# Fitting a helical minibinder to a lysine-rich site on a UPF0102 protein

How do you cover hydrophobic side chains when they sit among lysines, an aspartate and exposed backbone? Nonpolar surface gains from burial, while polar groups pay for losing water unless they find a partner. That was the problem posed to a 76-residue minibinder by this site on UPF0102 protein DCS67_01635, from Eubacteriales Family XII. Incertae Sedis.

Target sequence: MGVNKRTVGLFYEKEAVQHLECLGYRLITQNYWTDSGEIDLVLIKDQTLYFVEVKYRSSDAFGSPRQAITYKKKINMKKSAMHYLKANHGDYQSFSISFMGITREANRLKFDFIENIFD

Starting binder: DEKEIAEELVEAIKEAIEKAESNEELEDVVIEGLFLLFYYGQRYLSLKELYKLADEIEDFARRRRRRRSSEEEEEQ

Predicted structure:
Amino acid sequence: MGVNKRTVGLFYEKEAVQHLECLGYRLITQNYWTDSGEIDLVLIKDQTLYFVEVKYRSSDAFGSPRQAITYKKKINMKKSAMHYLKANHGDYQSFSISFMGITREANRLKFDFIENIFD
Amino acid sequence: DEKEIAEELVEAIKEAIEKAESNEELEDVVIEGLFLLFYYGQRYLSLKELYKLADEIEDFARRRRRRRSSEEEEEQ
Repeated sequence: MGVNKRTVGLFYEKEAVQHLECLGYRLITQNYWTDSGEIDLVLIKDQTLYFVEVKYRSSDAFGSPRQAITYKKKINMKKSAMHYLKANHGDYQSFSISFMGITREANRLKFDFIENIFD
Repeated sequence: DEKEIAEELVEAIKEAIEKAESNEELEDVVIEGLFLLFYYGQRYLSLKELYKLADEIEDFARRRRRRRSSEEEEEQ
């Protein structure tokens, strides 16, 4: 198998962007790297900035979408989001730290978007 | 009022920065404090206002790091 995890991840990130753009989100940047980790997607909608982690899950995965995010990943998402906010002042009113779970059901992709994972 | 709550949070963060016993602890305190400030504060304050408070916290932390480094050198 010649496809690696990064290439698969980039494919699902692209699918997530297309889905969210259809819902009115606009991509600002992707794969924003910090010393604390990478933010997969940064989007904006209605003056709210969304920091999104994208995860592809097999259809055999069990549990809620929140269970796909480890404790260490949650910490790194906080740190990376704060890094972005400090470095990139913009015309937005609020922010959210979000999760996009993608599963394959038959020949279609199912998107489970959690706008705010810390509520 | 909302500004008073945010100011109390800023002062609590500064106190935790002063009490940090290592640079690793200091960095953790700053990051968690800024997250709490932004995450809860955005319900009451604009992000522009929150950036000003964040700058205040970062300035305070920067000065504390310098004092800690100087203290360590003097102890040698």

All structures and outcomes here were predicted by computation, and none was measured. Each design was made from, and compared with, the best sequence so far, called the baseline.

## Design 1: Ile31Val

The Ile31Val variant's predicted binding paralleled that of the starting sequence, which remained the baseline. Ile31, in the binder's second helix, had rested against target Lys79. Valine is one carbon smaller, but the variant could not be placed with confidence, so its contacts offered no explanation.

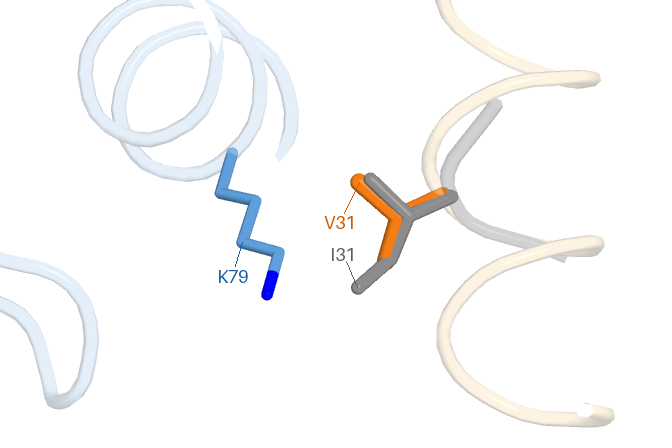
Ile31Val beside target Lys79, with the old side chain in gray, the new one in orange and the target in blue. In every panel, a dashed line is a polar contact in that particular model; the text follows the consensus of the predictions, so the two can differ.

## Design 2: Phe35Trp+Tyr39Lys+Leu47Arg

The sequence containing Phe35Trp+Tyr39Lys+Leu47Arg was predicted to bind more tightly and became the baseline. In helix 2, Phe35 had touched target Lys78, Met82, Ile97 and Phe118, whereas the larger tryptophan met Lys78, Phe95 and Ile97.

Binder Tyr39 had lain against target Phe95, Asn116 and Phe118, with hydrogen bonds to the target's C-terminal residues. Lysine kept the Phe95 contact and the bond to Asn116, added one to the Phe95 backbone, and formed a salt bridge with Asp119. In helix 3, Arg47 exchanged leucine's contacts with target Gln93 and Ser94 for hydrogen bonds to the Gly90 and Tyr92 backbone, while still leaning on Tyr92.

Elsewhere, binder Glu32 reached target Ile75, Gln42 lost its backbone bond to target Phe95, and Tyr51 stopped packing against target Leu85. The new cations plausibly suited the nearby carboxylate and carbonyls, but no single mutation could be credited.

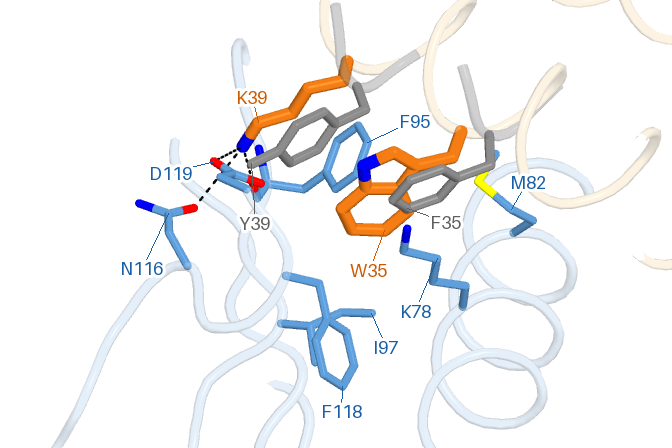
Phe35Trp+Tyr39Lys with target Lys78, Met82, Phe95, Ile97, Asn116, Phe118 and Asp119.

## Design 3: Glu27Trp

The computed effect of Glu27Trp on binding was neutral, and it was not kept. Glu27, in helix 2, had formed a salt bridge with target Lys79, while tryptophan found no lasting partner. Two new contacts may have offset the loss: binder Glu24 paired with target Lys72, and binder Asp28 met target Ile75.

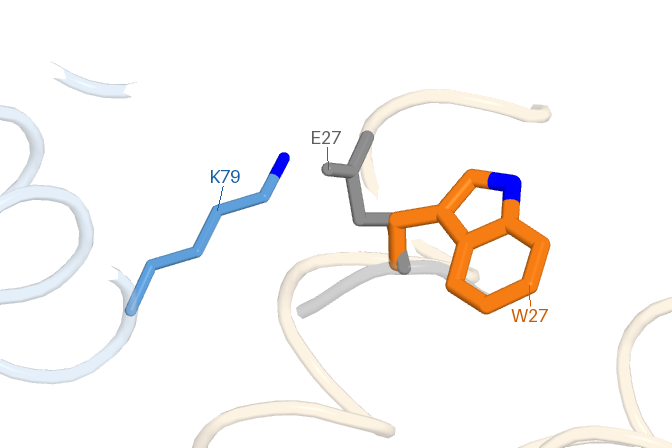
Glu27Trp with target Lys79.

## Design 4: Tyr51Phe

The Tyr51Phe variant outperformed the baseline in predicted binding and was carried forward. Tyr51, in helix 3, had hydrogen-bonded to the backbone of target Leu85 and touched Lys86 and His89. Phenylalanine retained only the Lys86 contact, so the contacts did not explain the gain. Possibly the hydroxyl had cost more to strip of water than its hydrogen bond repaid.

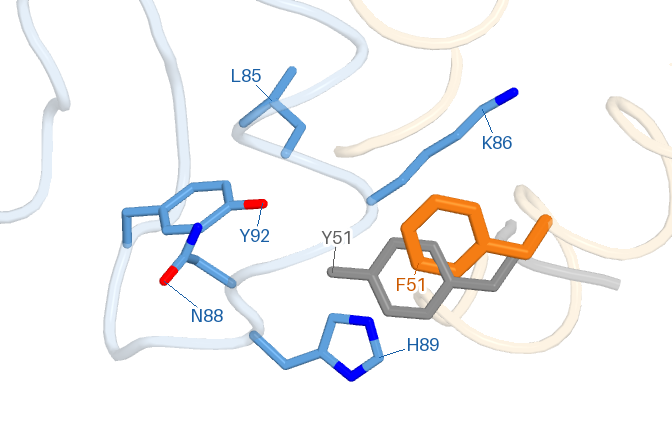
Tyr51Phe with target Leu85, Lys86, Asn88, His89 and Tyr92.

## Design 5: Ile31Val

On this baseline, the sequence containing Ile31Val was predicted to bind more tightly, and valine was kept. Both side chains lay against target Ile75, Lys78 and Lys79. The differences appeared farther away, where binder Phe38 gained contact with target Leu85 and binder Asp55 formed a salt bridge with target Lys86. The smaller residue may have let the helices settle differently. Since the same mutation had been neutral in the starting sequence, its value apparently depended on the intervening changes.

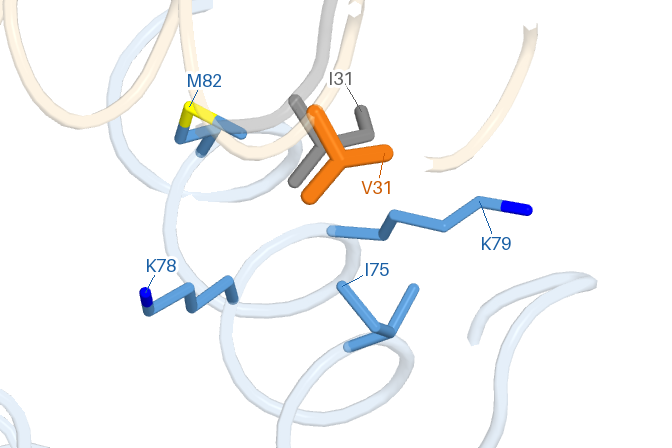
Ile31Val with target Ile75, Lys78, Lys79 and Met82.

## Design 6: Gln42Ile

Gln42Ile had a strongly favorable effect on modelled binding and joined the baseline. Glutamine, in helix 2, had touched target Ser94 and Phe95. Isoleucine nestled against Tyr92, Gln93 and Phe95, where a target loop runs into a strand. Binder Trp35 also gained target Ala81, although Arg47 lost its bond to target Gly90 and its packing against Tyr92.

A branched hydrocarbon probably suited these aromatic neighbors better than an amide, particularly one that had already lost its hydrogen bond to the target.

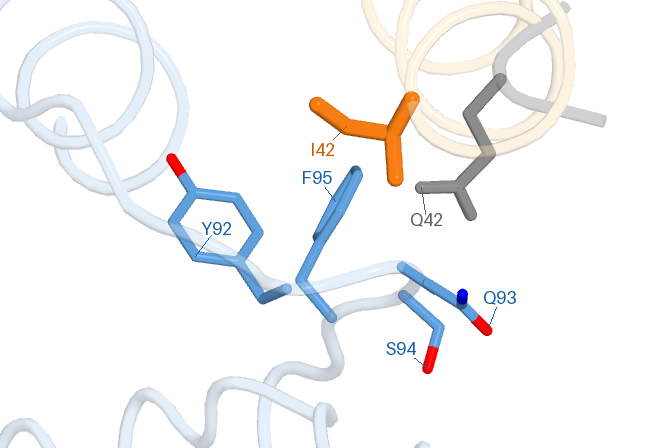
Gln42Ile with target Tyr92, Gln93, Ser94 and Phe95.

## Design 7: Arg43Pro

The Arg43Pro variant's predicted binding fell below the baseline's, so arginine stayed. Both residues only grazed target Gln93, leaving the contacts uninformative. The likelier cause lay within helix 2: proline lacks the backbone NH needed for helical hydrogen bonding, and here it sat directly beside binder Ile42.

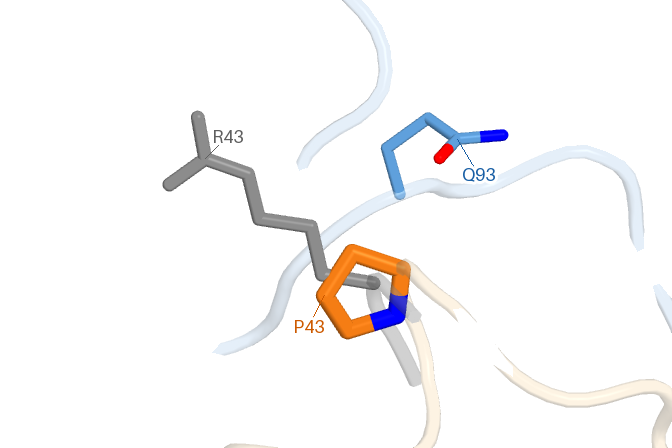
Arg43Pro with target Gln93.

## Design 8: Asp28Leu

The sequence containing Asp28Leu was predicted to bind about as tightly as the baseline and was set aside. Aspartate and leucine both reached from helix 2 to target Tyr71. Added hydrophobicity brought no new partner, suggesting a position too exposed to reward it.

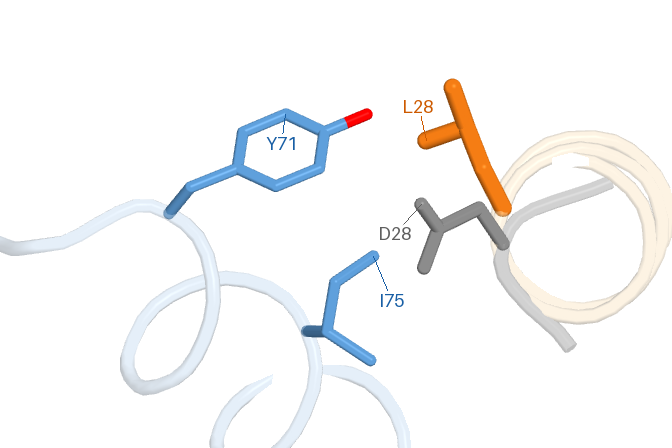
Asp28Leu with target Tyr71 and Ile75.

## Design 9: Phe38Tyr

Phe38Tyr was neutral for computed binding, and phenylalanine was retained. This helix 2 ring had contacted target Met82, Leu85, Lys86 and Phe95. Tyrosine kept all but Lys86 and made no hydrogen bond to the target. The shared ring seemed to do the work, with the hydroxyl merely tolerated.

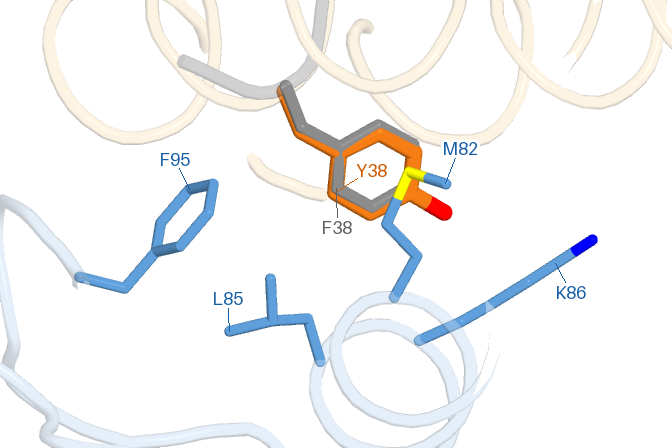
Phe38Tyr with target Met82, Leu85, Lys86 and Phe95.

## Design 10: Asp55Glu

The Asp55Glu variant roughly matched the baseline in predicted binding and was not adopted. Asp55, in helix 3, had paired with target Lys86, but the longer glutamate held no consistent contact despite its identical charge. That salt bridge was probably worth little, as is common when water competes for both partners.

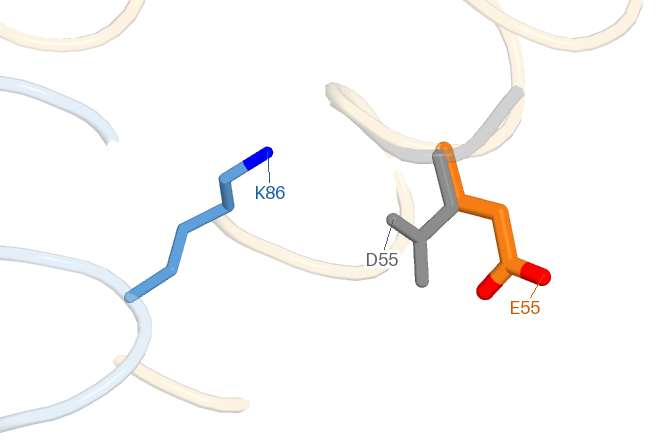
Asp55Glu with target Lys86.

## Design 11: Ile42Ala

The sequence containing Ile42Ala was predicted to bind far more loosely and was dropped. Where isoleucine had engaged target Tyr92, Gln93 and Phe95, alanine only brushed Gln93. Binder Phe38 also lost target Lys86. Binder Arg47 traded its bond to the target's Tyr92 backbone for bonds to His89 and the Leu85 and Asn88 backbone, but these apparently could not replace the missing nonpolar bulk.

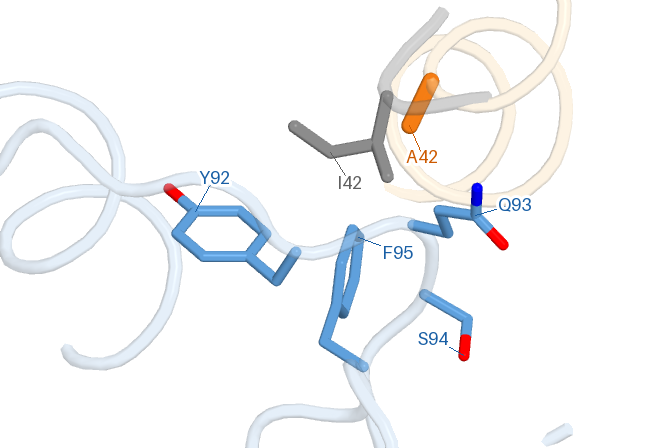
Ile42Ala with target Tyr92, Gln93, Ser94 and Phe95.

## Design 12: Asp28Glu

The modelled effect of Asp28Glu on binding was neutral, leaving the baseline unchanged. The longer acid preserved the contact with target Tyr71. Binder Glu32 gained a hydrogen bond to that same tyrosine, without evident benefit.

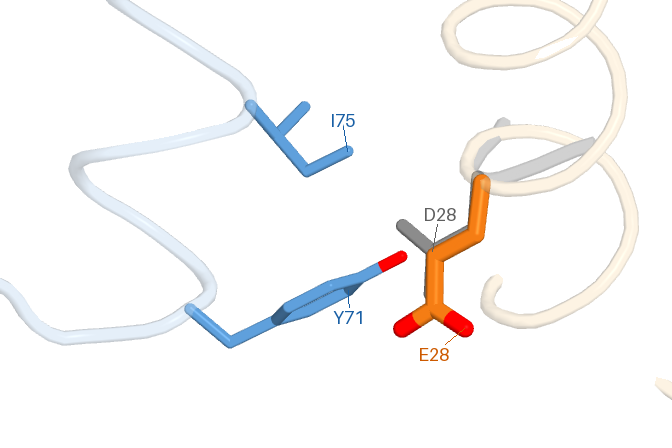
Asp28Glu with target Tyr71 and Ile75.

## Design 13: Ile42Gly

The Ile42Gly variant's predicted binding fell far short of the baseline's, and isoleucine stayed. Glycine maintained none of the contacts with target Tyr92, Gln93 and Phe95, and binder Trp35 lost target Ala81. Binder Arg47 recovered its bond to target Gly90 and its packing against Tyr92.

Glycine can destabilize a helix, but helix-friendly alanine had also fared badly. Lost side-chain packing was therefore the explanation that best fitted both.

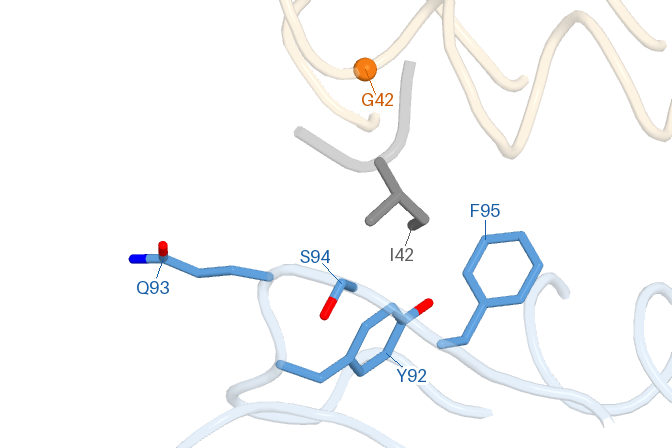
Ile42Gly with target Tyr92, Gln93, Ser94 and Phe95.

## Design 14: Trp35Tyr

The sequence containing Trp35Tyr bound with essentially unchanged tightness in the prediction, so tryptophan remained. Tyrosine preserved the contacts with target Lys78, Phe95 and Ile97, gave up Ala81 and Met82, and hydrogen-bonded to Asp119. The polar gain may have balanced the smaller ring's reduced coverage.

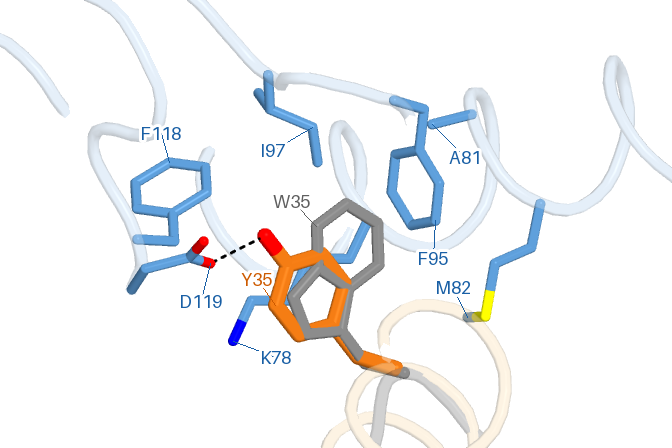
Trp35Tyr with target Lys78, Ala81, Met82, Phe95, Ile97, Phe118 and Asp119.

## Design 15: Asp28Asn

Asp28Asn was neutral for predicted binding and was not carried forward. Asparagine touched target Ile75 as well as Tyr71, and binder Glu32 again bonded to target Tyr71. With acidic, amide and hydrocarbon side chains all faring alike, charge at binder position 28 seemed unimportant.

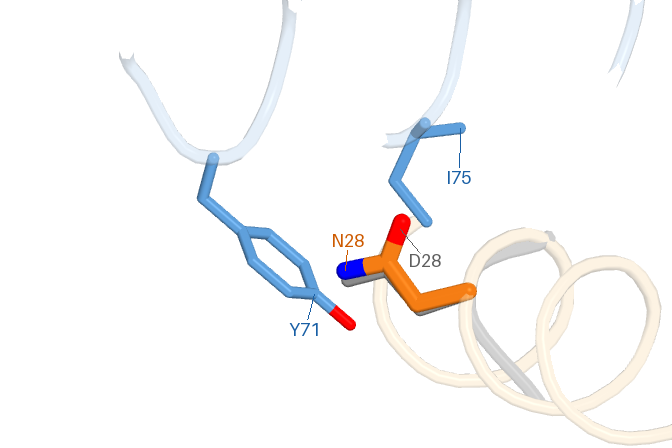
Asp28Asn with target Tyr71 and Ile75.

## Design 16: Glu58Asp

The Glu58Asp variant's computed binding was level with the baseline's, and glutamate stayed. In the starting complex, this helix 3 residue had formed a salt bridge with target Lys86, but by now it only skimmed that lysine. The shorter aspartate lost even that, presumably giving up very little.

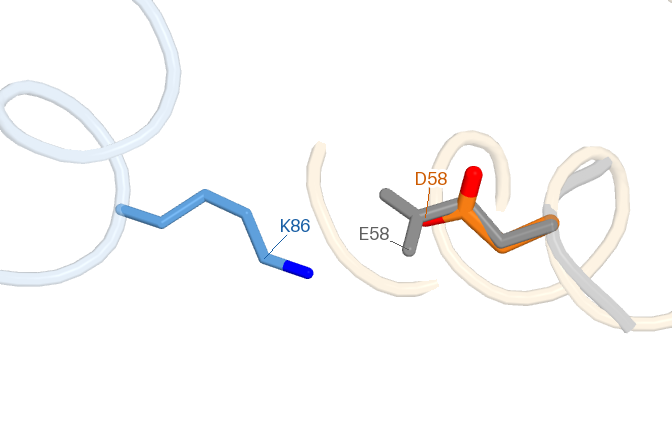
Glu58Asp with target Lys86.

## The final design and what the target wanted

The best design carried Ile31Val+Phe35Trp+Tyr39Lys+Gln42Ile+Leu47Arg+Tyr51Phe. It was predicted to bind far better than the start, with a confidently modelled interface.

Final binder: DEKEIAEELVEAIKEAIEKAESNEELEDVVVEGLWLLFKYGIRYLSRKELFKLADEIEDFARRRRRRRSSEEEEEQ

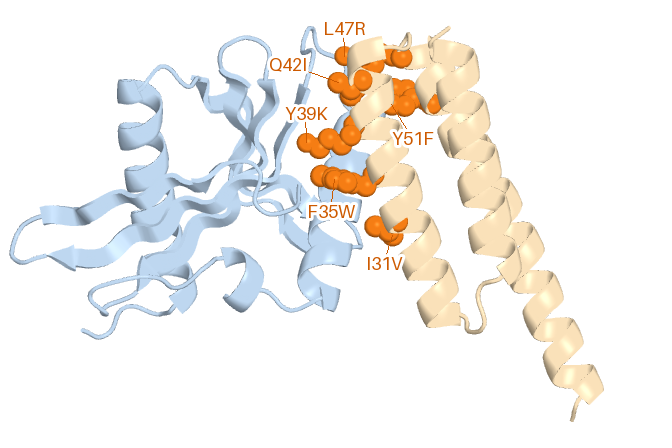
The whole final complex, with the target in pale blue, the binder in pale orange and the side chains that differ from the start as orange spheres.

The predictions favored a hydrophobic stripe along binder helix 2. The clearest preference was for nonpolar bulk at position 42, where isoleucine met target Tyr92 and Phe95. Aromatic rings at binder positions 35 and 38 covered target Met82, Leu85, Phe95 and Ile97, with tyrosine tolerated at either. Valine was preferred at 31 once other mutations were present, as was phenylalanine over tyrosine at 51 in helix 3.

Around that core, binder Lys39 paired with target Asp119 and binder Arg47 bonded to loop backbone, though neither was tested alone. Binder Glu27, Glu32 and Asp55 faced the target's lysines, yet the mutations tried at 27, 28, 55 and 58 made little difference. The predictions thus favored filling the nonpolar center over tuning its charged rim, while avoiding alanine or glycine at binder position 42 and proline beside it at 43.